User: The target is snaclec lebecin subunit beta from Macrovipera lebetinus: DCPSDWSSDEEHCYYVFFLLFTWEEAAKFCTQQANGGHLVSIESVEEAEFVAQLISENIKTSADYVWIGLWNQRKAPYCVSKWTDGSSVIYKNVIERFIKNCFGLEKETNYRTWFNLSCGDDYPFVCKSPA
The starting nanobody is: DVQLVESGGGLVQAGGSLRLSCAASGFSGYTLYKYWGRQAPGKGREWVSFIEADTGSIAYASSVKGRFTISRDNAKNTLYLQMNNLKPEDTALYYCAKTYESESGLYSSWGQGTQVTVSS

A model of the two together, with the target as the first chain:
Amino acid sequence: DCPSDWSSDEEHCYYVFFLLFTWEEAAKFCTQQANGGHLVSIESVEEAEFVAQLISENIKTSADYVWIGLWNQRKAPYCVSKWTDGSSVIYKNVIERFIKNCFGLEKETNYRTWFNLSCGDDYPFVCKSPA
Amino acid sequence: DVQLVESGGGLVQAGGSLRLSCAASGFSGYTLYKYWGRQAPGKGREWVSFIEADTGSIAYASSVKGRFTISRDNAKNTLYLQMNNLKPEDTALYYCAKTYESESGLYSSWGQGTQVTVSS
Repeated sequence: DCPSDWSSDEEHCYYVFFLLFTWEEAAKFCTQQANGGHLVSIESVEEAEFVAQLISENIKTSADYVWIGLWNQRKAPYCVSKWTDGSSVIYKNVIERFIKNCFGLEKETNYRTWFNLSCGDDYPFVCKSPA
Repeated sequence: DVQLVESGGGLVQAGGSLRLSCAASGFSGYTLYKYWGRQAPGKGREWVSFIEADTGSIAYASSVKGRFTISRDNAKNTLYLQMNNLKPEDTALYYCAKTYESESGLYSSWGQGTQVTVSS
């Protein structure tokens, strides 16, 4: 069974929190709200649609992004092709983009596509736990 | 718009107690949450406790459950955190925050914080 007020798809429990936390805050928060709780993972098209609908039904005002549990543990060494030219201000700006190691659902697609975000930004989030 | 001012921090020995206050002023839209967070040197932000504005529902981080008590005084627009049985690992800058809705979106405001230092 799900915690009080959480939504169920029979296999898992979900809740949308309108606290504006960093990714790490949100991740830790979810582990403390339910046994086996985590930031939401989306493992199928059906689950993606369920989560998108849940966000749309529960959000009182629009939020540009909503955190999910996806993050980059090992980024590809992208833009590495330019690093042999030396360290430039442009290269430094590209490295700052690689700090974007976390992901959220985009309002522009009604929370159906994933966007690469800075983990230190503050967004609402969805927690998921086993039923 | 919203201004949050924390007070009540200080130096205390392990096992001691402190009571933090957070005075809120200024305009905010529809308040969703009032909460306390903390940040220790060299570490990320950590939520501590919150109150859901509509329901009065309260939650605590597991590291403080049983030792800290959040409360509010709506007439004074003040949020409190009673901290008992303090431990050296509770040393941090403590800040209060609120999440609210306005016509233009969802926002969070937070104060500058009050330092709590727990000596062993």
Where does it sit?

Advisor: It covers a hydrophobic target loop, Phe18 to Phe21, and a helix bearing Glu25, Lys28 and Phe29. The nanobody's CDR loops gather around the hydrophobic stretch, while its framework contributes packing through Trp47 and salt bridges through Arg45 and Glu46. Numbering is sequential along each chain, with no antibody scheme. All structures and outcomes here come from computed models of the complex, not from measurements.

User: What does Ser57→Arg/Gly105→Gln/Ser108→Ala do for the nanobody?

Advisor: It gives a predicted gain and becomes the current lead. In CDR2, Arg57 grazes target Phe17, where serine had no lasting contact. In CDR3, Gln105 brushes target Thr61 and Ser62 as glycine did, and Ala108 still rests on target Leu20. Dropping a hydroxyl may suit that leucine, but no mutation can be credited separately.

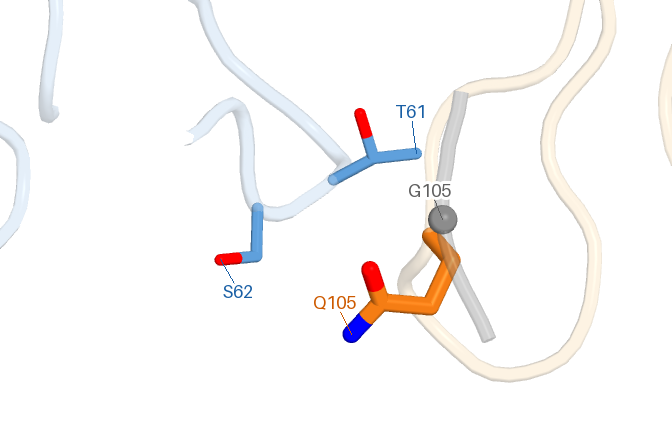
Gly105→Gln beside target Thr61 and Ser62, with the old side chain gray, the new one orange and target residues blue. In every panel, a dashed line is a polar contact in that particular model; the text goes by what most predictions agree on, which may be fewer bonds.

User: And adding Tyr30→Arg/Ser102→Tyr/Ser104→Gly?

Advisor: This mutant ranks better and is carried forward. CDR1 position 30 loses a faint touch on target Lys60, position 102 in CDR3 still has no regular partner, and Gly104 keeps the backbone hydrogen bond to target Ser62. These contacts do not explain the gain.

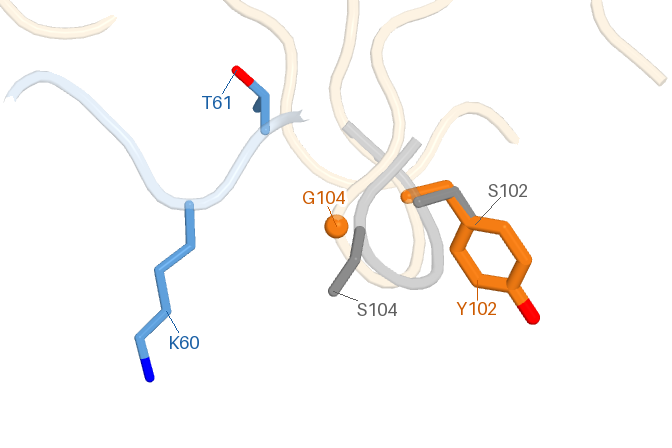
Ser104→Gly and Ser102→Tyr, with target Lys60 and Thr61.

User: What about Arg30→Tyr/Tyr33→Phe/Phe50→Ile?

Advisor: Predicted binding is slightly stronger, making this the current lead. Tyr30 again skims target Lys60, and Phe33 in CDR1 lies against target Phe18 and Leu19 as tyrosine did. Ile50 in CDR2 meets target Leu19 and Phe29 with less bulk than the old ring, and binder Glu52 gains a hydrogen bond to target Tyr15. The small benefit could come from any of the mutations.

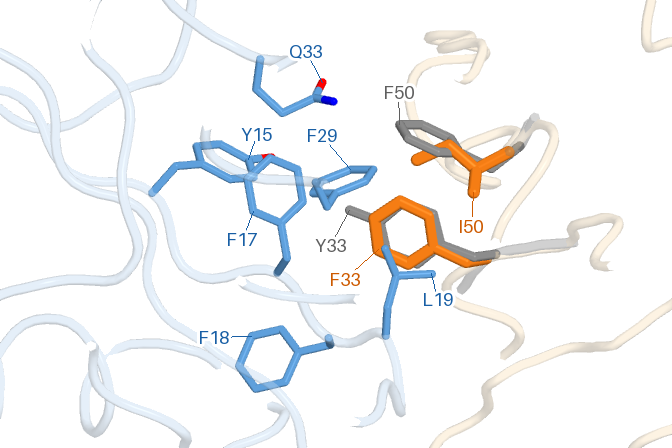
Tyr33→Phe and Phe50→Ile, with target residues including Tyr15, Phe18, Leu19 and Phe29.

User: How does Leu32→Tyr/Glu52→Ile/Thr99→Val fare?

Advisor: It is a large predicted loss, so the lead stays. Previously, Leu32 grazed target Phe18, Glu52 bonded to target Tyr15, and Thr99 in CDR3 sat against target Leu19 and Leu20 while hydrogen-bonding to the Phe18 backbone. The mutant cannot be placed reliably on the target. Valine has threonine's shape without its hydroxyl, which makes that mutation a plausible cause.

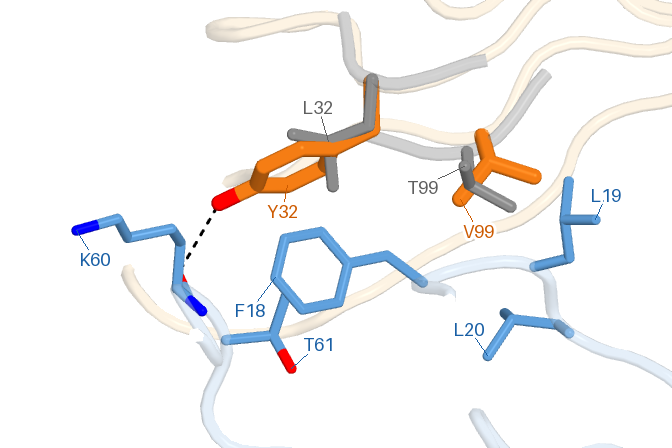
Leu32→Tyr and Thr99→Val, with target Phe18, Leu19, Leu20, Lys60 and Thr61.

User: What happens with Phe33→Tyr/Gly104→Arg/Ala108→Ser?

Advisor: The ranking hardly moves, and the mutant is not kept. Tyr33 retains the packing against target Phe18 and Leu19, and Ser108 against Leu20. Position 104 still bonds to target Ser62 through its backbone, which may be why such a different side chain is tolerated.

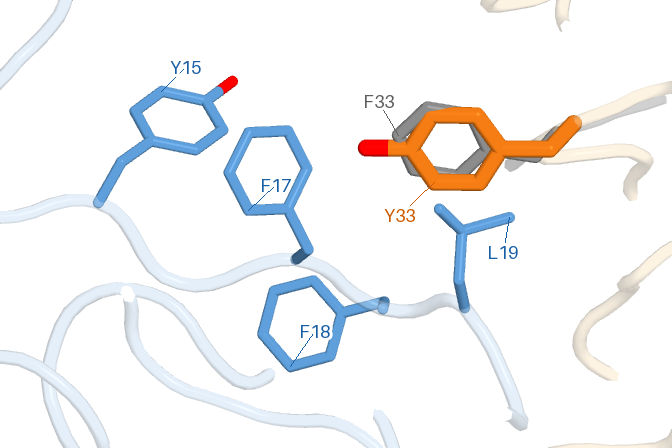
Phe33→Tyr, with target Tyr15, Phe17, Phe18 and Leu19.

User: And Ile50→Phe/Thr99→Val/Gln105→Arg?

Advisor: That ranks far worse and is dropped. No trustworthy pose emerges to show what replaces Ile50's packing against target Leu19 and Phe29, or Gln105's light touch on target Ser62. Valine again removes the hydroxyl at 99, suggesting that the bond to the target's Phe18 backbone matters, though the other mutations may contribute.

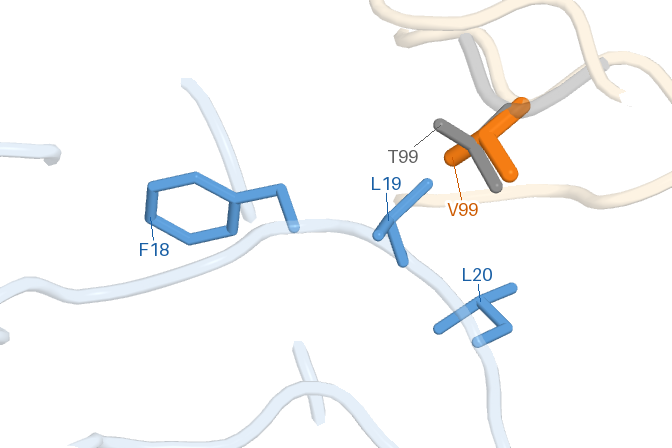
Thr99→Val, with target Phe18, Leu19 and Leu20.

User: What does Phe33→Tyr/Ile50→Phe/Gln105→Lys give?

Advisor: It is predicted to weaken binding, so the lead stands. Tyr33 and Phe50 keep their predecessors' hydrophobic partners, and Lys105 adds only a glancing contact with target Lys60. Binder Glu52 loses its bond to target Tyr15, while Trp47 gains one to target Gln32. Extra bulk at 50 or positive charge at 105 might be responsible.

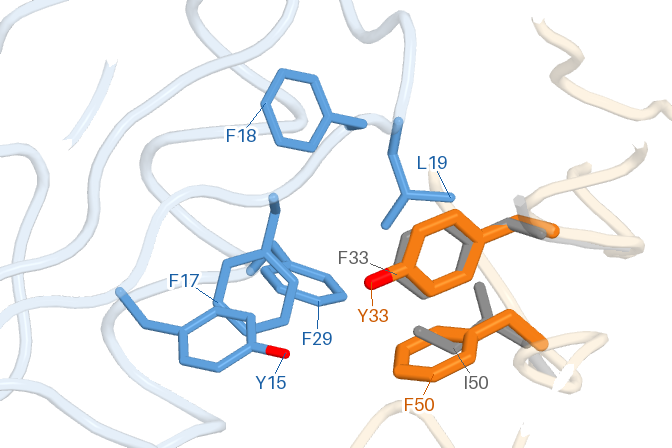
Phe33→Tyr and Ile50→Phe, with target Tyr15, Phe17, Phe18, Leu19 and Phe29.

User: How about Ile50→Phe/Gly104→Arg/Gln105→Arg?

Advisor: This is computed to be strongly unfavorable and is set aside. Phe50 still meets target Leu19 and Phe29, and Arg104 adds a backbone bond to target Thr61. Arg105 forms a salt bridge with target Asp64 but approaches the like charge of target Lys107. Elsewhere, binder Glu52 and Asp54 pair with target Lys60, while Arg57 loses a salt bridge to target Asp5. New salt bridges evidently do not ensure a better prediction.

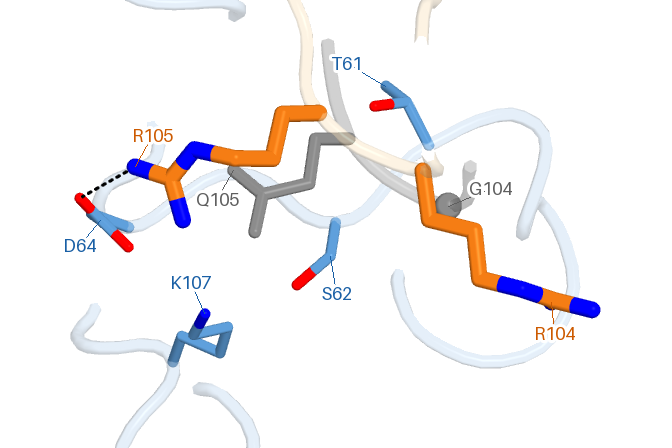
Gln105→Arg and Gly104→Arg, with target Thr61, Ser62, Asp64 and Lys107.

User: What does Arg57→Leu do alone?

Advisor: Predicted binding is essentially unchanged, and Arg57 stays. Leucine gives up the salt bridge to target Asp5 and finds no stable partner. Either that bridge contributes little, or new contacts compensate, such as a hydrogen bond from binder Tyr35 to the target's Leu20 backbone.

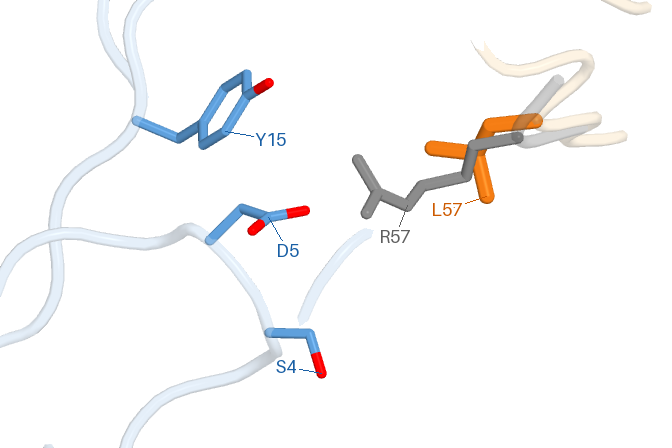
Arg57→Leu, with target Ser4, Asp5 and Tyr15.

User: And Tyr102→Ser/Tyr107→Phe/Ala108→Ser?

Advisor: This CDR3 mutant ranks about level with the lead and does not replace it. Position 102 remains without a steady contact, Phe107 skims target Leu20 as tyrosine did, and Ser108 takes alanine's place against that leucine. Binder Thr99 loses its bond to the target's Phe18 backbone, so that bond alone probably cannot explain the losses in the Val99 mutants.

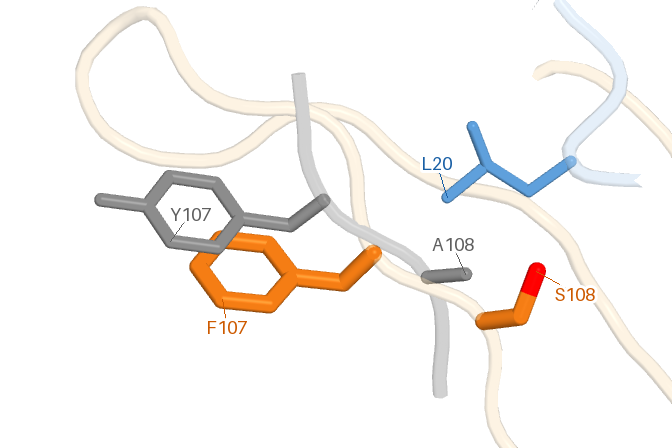
Ala108→Ser and Tyr107→Phe, with target Leu20.

User: What comes of Tyr30→Asp/Arg57→Asn/Gly104→Gln?

Advisor: It is computed to be roughly neutral, leaving the lead in place. Asp30 loses the faint contact with target Lys60, and Asn57 merely brushes target Asp5 where arginine formed a salt bridge. Gln104 preserves backbone bonding to target Ser62, again suggesting that the main chain does the work there.

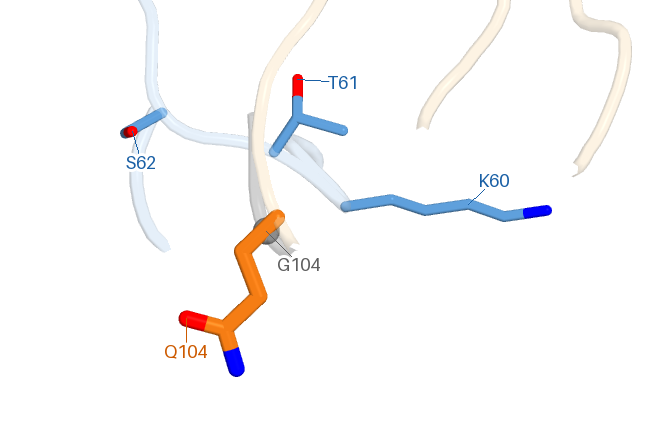
Gly104→Gln, with target Lys60, Thr61 and Ser62.

User: What about Phe33→Leu/Leu106→Val/Ala108→Leu?

Advisor: Predicted binding is far weaker, and the mutant is discarded. In the lead, Phe33 covers target Phe18 and Leu19, Leu106 in CDR3 touches target Phe18, Leu20 and Pro124, and Ala108 adjoins Leu20. The new pose is too uncertain to interpret. All the replacements are hydrophobic, so shape is the likelier problem, perhaps the missing ring at 33 or crowding at 108.

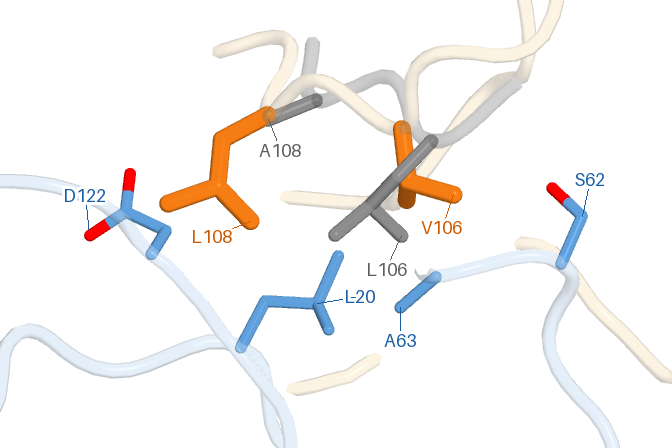
Leu106→Val and Ala108→Leu, with the old binder overlaid on the new pose and target Leu20, Ser62, Ala63 and Asp122 drawn.

User: And Phe33→Val/Thr99→Trp/Ala108→Trp?

Advisor: It brings a large predicted loss and is not adopted. The original residues all face the target's Phe18 to Leu20 stretch, whereas the mutant has no dependable placement. Tryptophans may simply not fit where threonine and alanine sat, and valine also removes the aromatic surface at 33.

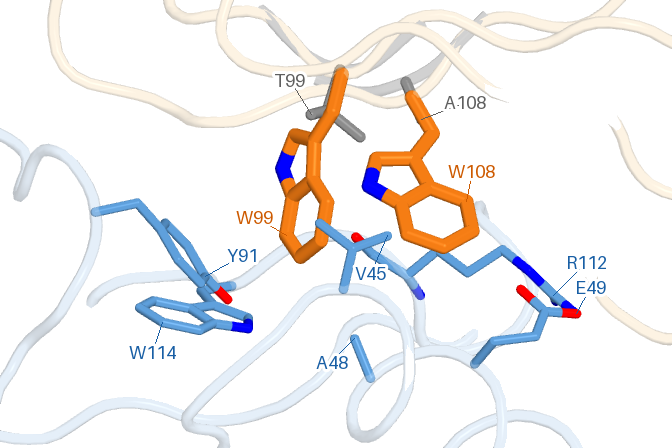
Thr99→Trp and Ala108→Trp, with the old binder overlaid on the new pose and target Val45, Ala48, Glu49, Tyr91, Arg112 and Trp114 drawn.

User: How does Phe33→Tyr/Ile50→Phe/Gln105→Arg compare?

Advisor: It ranks worse, so the lead holds. Positions 33 and 50 keep their partners, and Arg105 presses against target Ser62, which glutamine only grazed. Packing is gained elsewhere, including binder Leu32 on target Phe18, but binder Trp47, Thr99 and Trp110 come away from target Gln32, Leu20 and Asp122, respectively. Each mutant restoring Phe50 has lost ground, though always with a positive residue at 105.

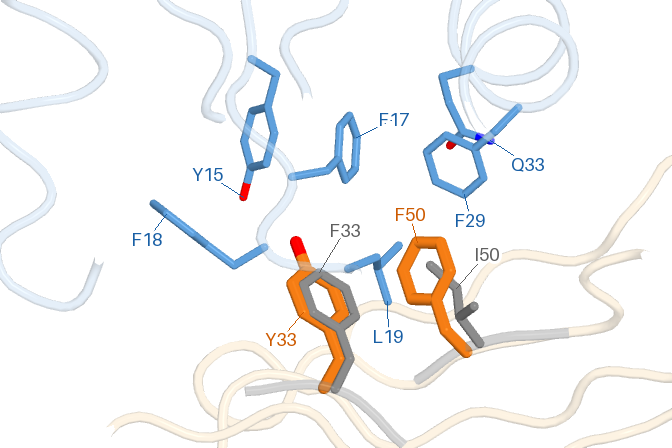
Phe33→Tyr and Ile50→Phe, with target residues including Phe18, Leu19, Phe29 and Gln33.

User: What does Phe33→Tyr do by itself?

Advisor: It yields a slight predicted gain and becomes the current lead. The ring still lies against target Phe18 and Leu19, with no new bond to explain the improvement. Binder Glu52 loses its bond to target Tyr15, which therefore looks dispensable. The result also suggests that Tyr33 was not behind the losses when combined with mutations at 50 and 105.

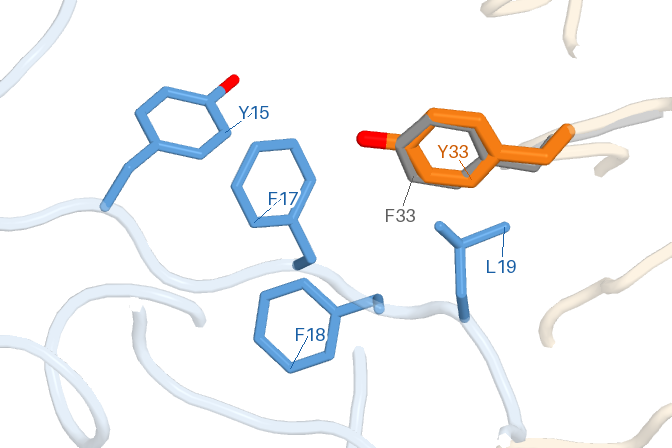
Phe33→Tyr beside target Tyr15, Phe17, Phe18 and Leu19.

User: And Arg57→Ser/Gly104→Arg/Gln105→Arg on that background?

Advisor: There is no clear predicted change, and the lead is retained. Ser57 gives up the salt bridge to target Asp5, Arg104 maintains backbone bonding to target Ser62, and Arg105, like glutamine, makes only light contacts. Since Arg105 is tolerated here alongside Ile50, Phe50 becomes the stronger suspect in the earlier losses.

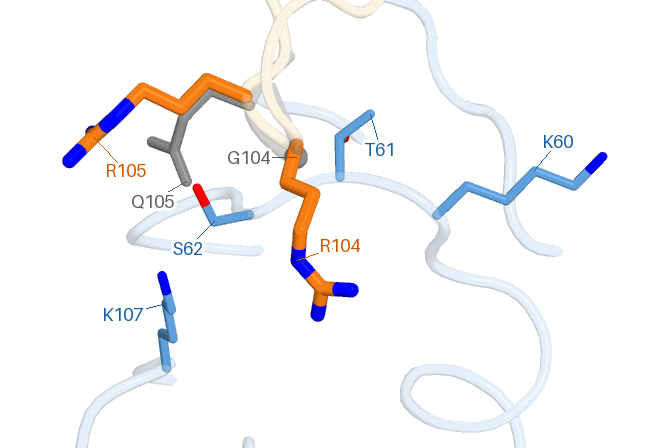
Gly104→Arg and Gln105→Arg, with target Lys60, Thr61, Ser62 and Lys107.

User: What about Tyr30→Gln/Arg57→His/Leu106→Val?

Advisor: It ranks about the same and is not carried forward. Gln30 still skims target Lys60, and His57 loses the bridge to target Asp5. Val106 trades target Phe18, Thr61 and Pro124 for Ala63 but keeps Leu20 and the backbone bond to target Ser62. That tolerance points toward Leu33 or Leu108 as the trouble in the earlier Val106 mutant.

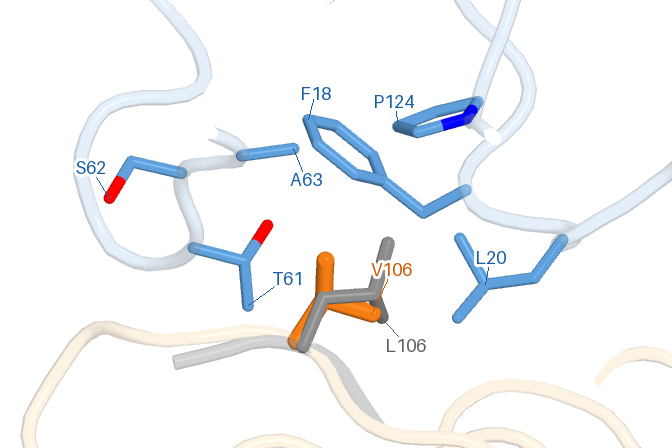
Leu106→Val, with target Phe18, Leu20, Thr61, Ser62, Ala63 and Pro124.

User: Which design ranks best overall?

Advisor: It is the lead produced by the lone Phe33→Tyr mutation: DVQLVESGGGLVQAGGSLRLSCAASGFSGYTLYKYWGRQAPGKGREWVSIIEADTGRIAYASSVKGRFTISRDNAKNTLYLQMNNLKPEDTALYYCAKTYEYEGQLYASWGQGTQVTVSS

It differs from the start by Phe50→Ile/Ser57→Arg/Ser102→Tyr/Ser104→Gly/Gly105→Gln/Ser108→Ala, since positions 30 and 33 are back to tyrosine. It ranks far better than the starting nanobody, and its interface is predicted with moderate confidence.

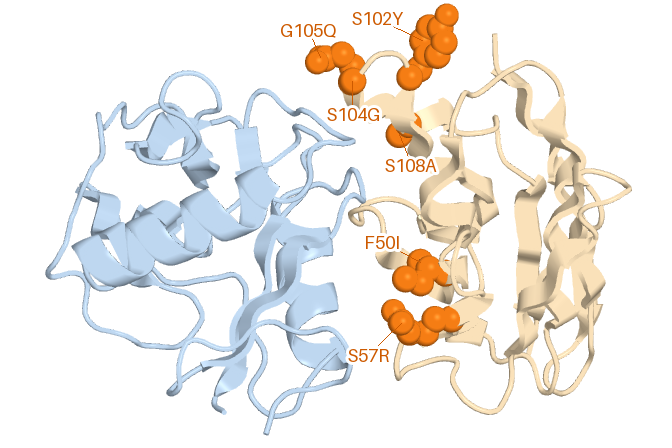
The whole final complex, with the target pale blue, the binder pale orange and side chains that differ from the start as orange spheres.

User: What does this target want from a binder?

Advisor: The predictions favor a close, mostly hydrophobic fit around target Phe18 to Phe21 and Phe29. On the binder, that means an aromatic ring at 33, with tyrosine slightly ahead, and probably isoleucine at 50, threonine at 99, leucine or valine at 106, and a small residue at 108. Binder Tyr35 and Trp47 complete the packing, while Arg45 pairs with target Glu25 and Asp122, and Glu46 with target Lys28. Those four are never varied, so their importance is inferred from contacts alone.

The backbone at binder positions 104 and 106 hydrogen-bonds to target Ser62, and the side chains at 30, 57, 102 and 104 appear to allow variety. The predictions disfavor mutants that replace Thr99, restore Phe50 alongside a positive residue at 105, or combine loss of the ring at 33 with bulk at 108. Each of those warnings rests on combined mutations, but together they suggest that fitting the hydrophobic loop matters more than adding charged contacts around it.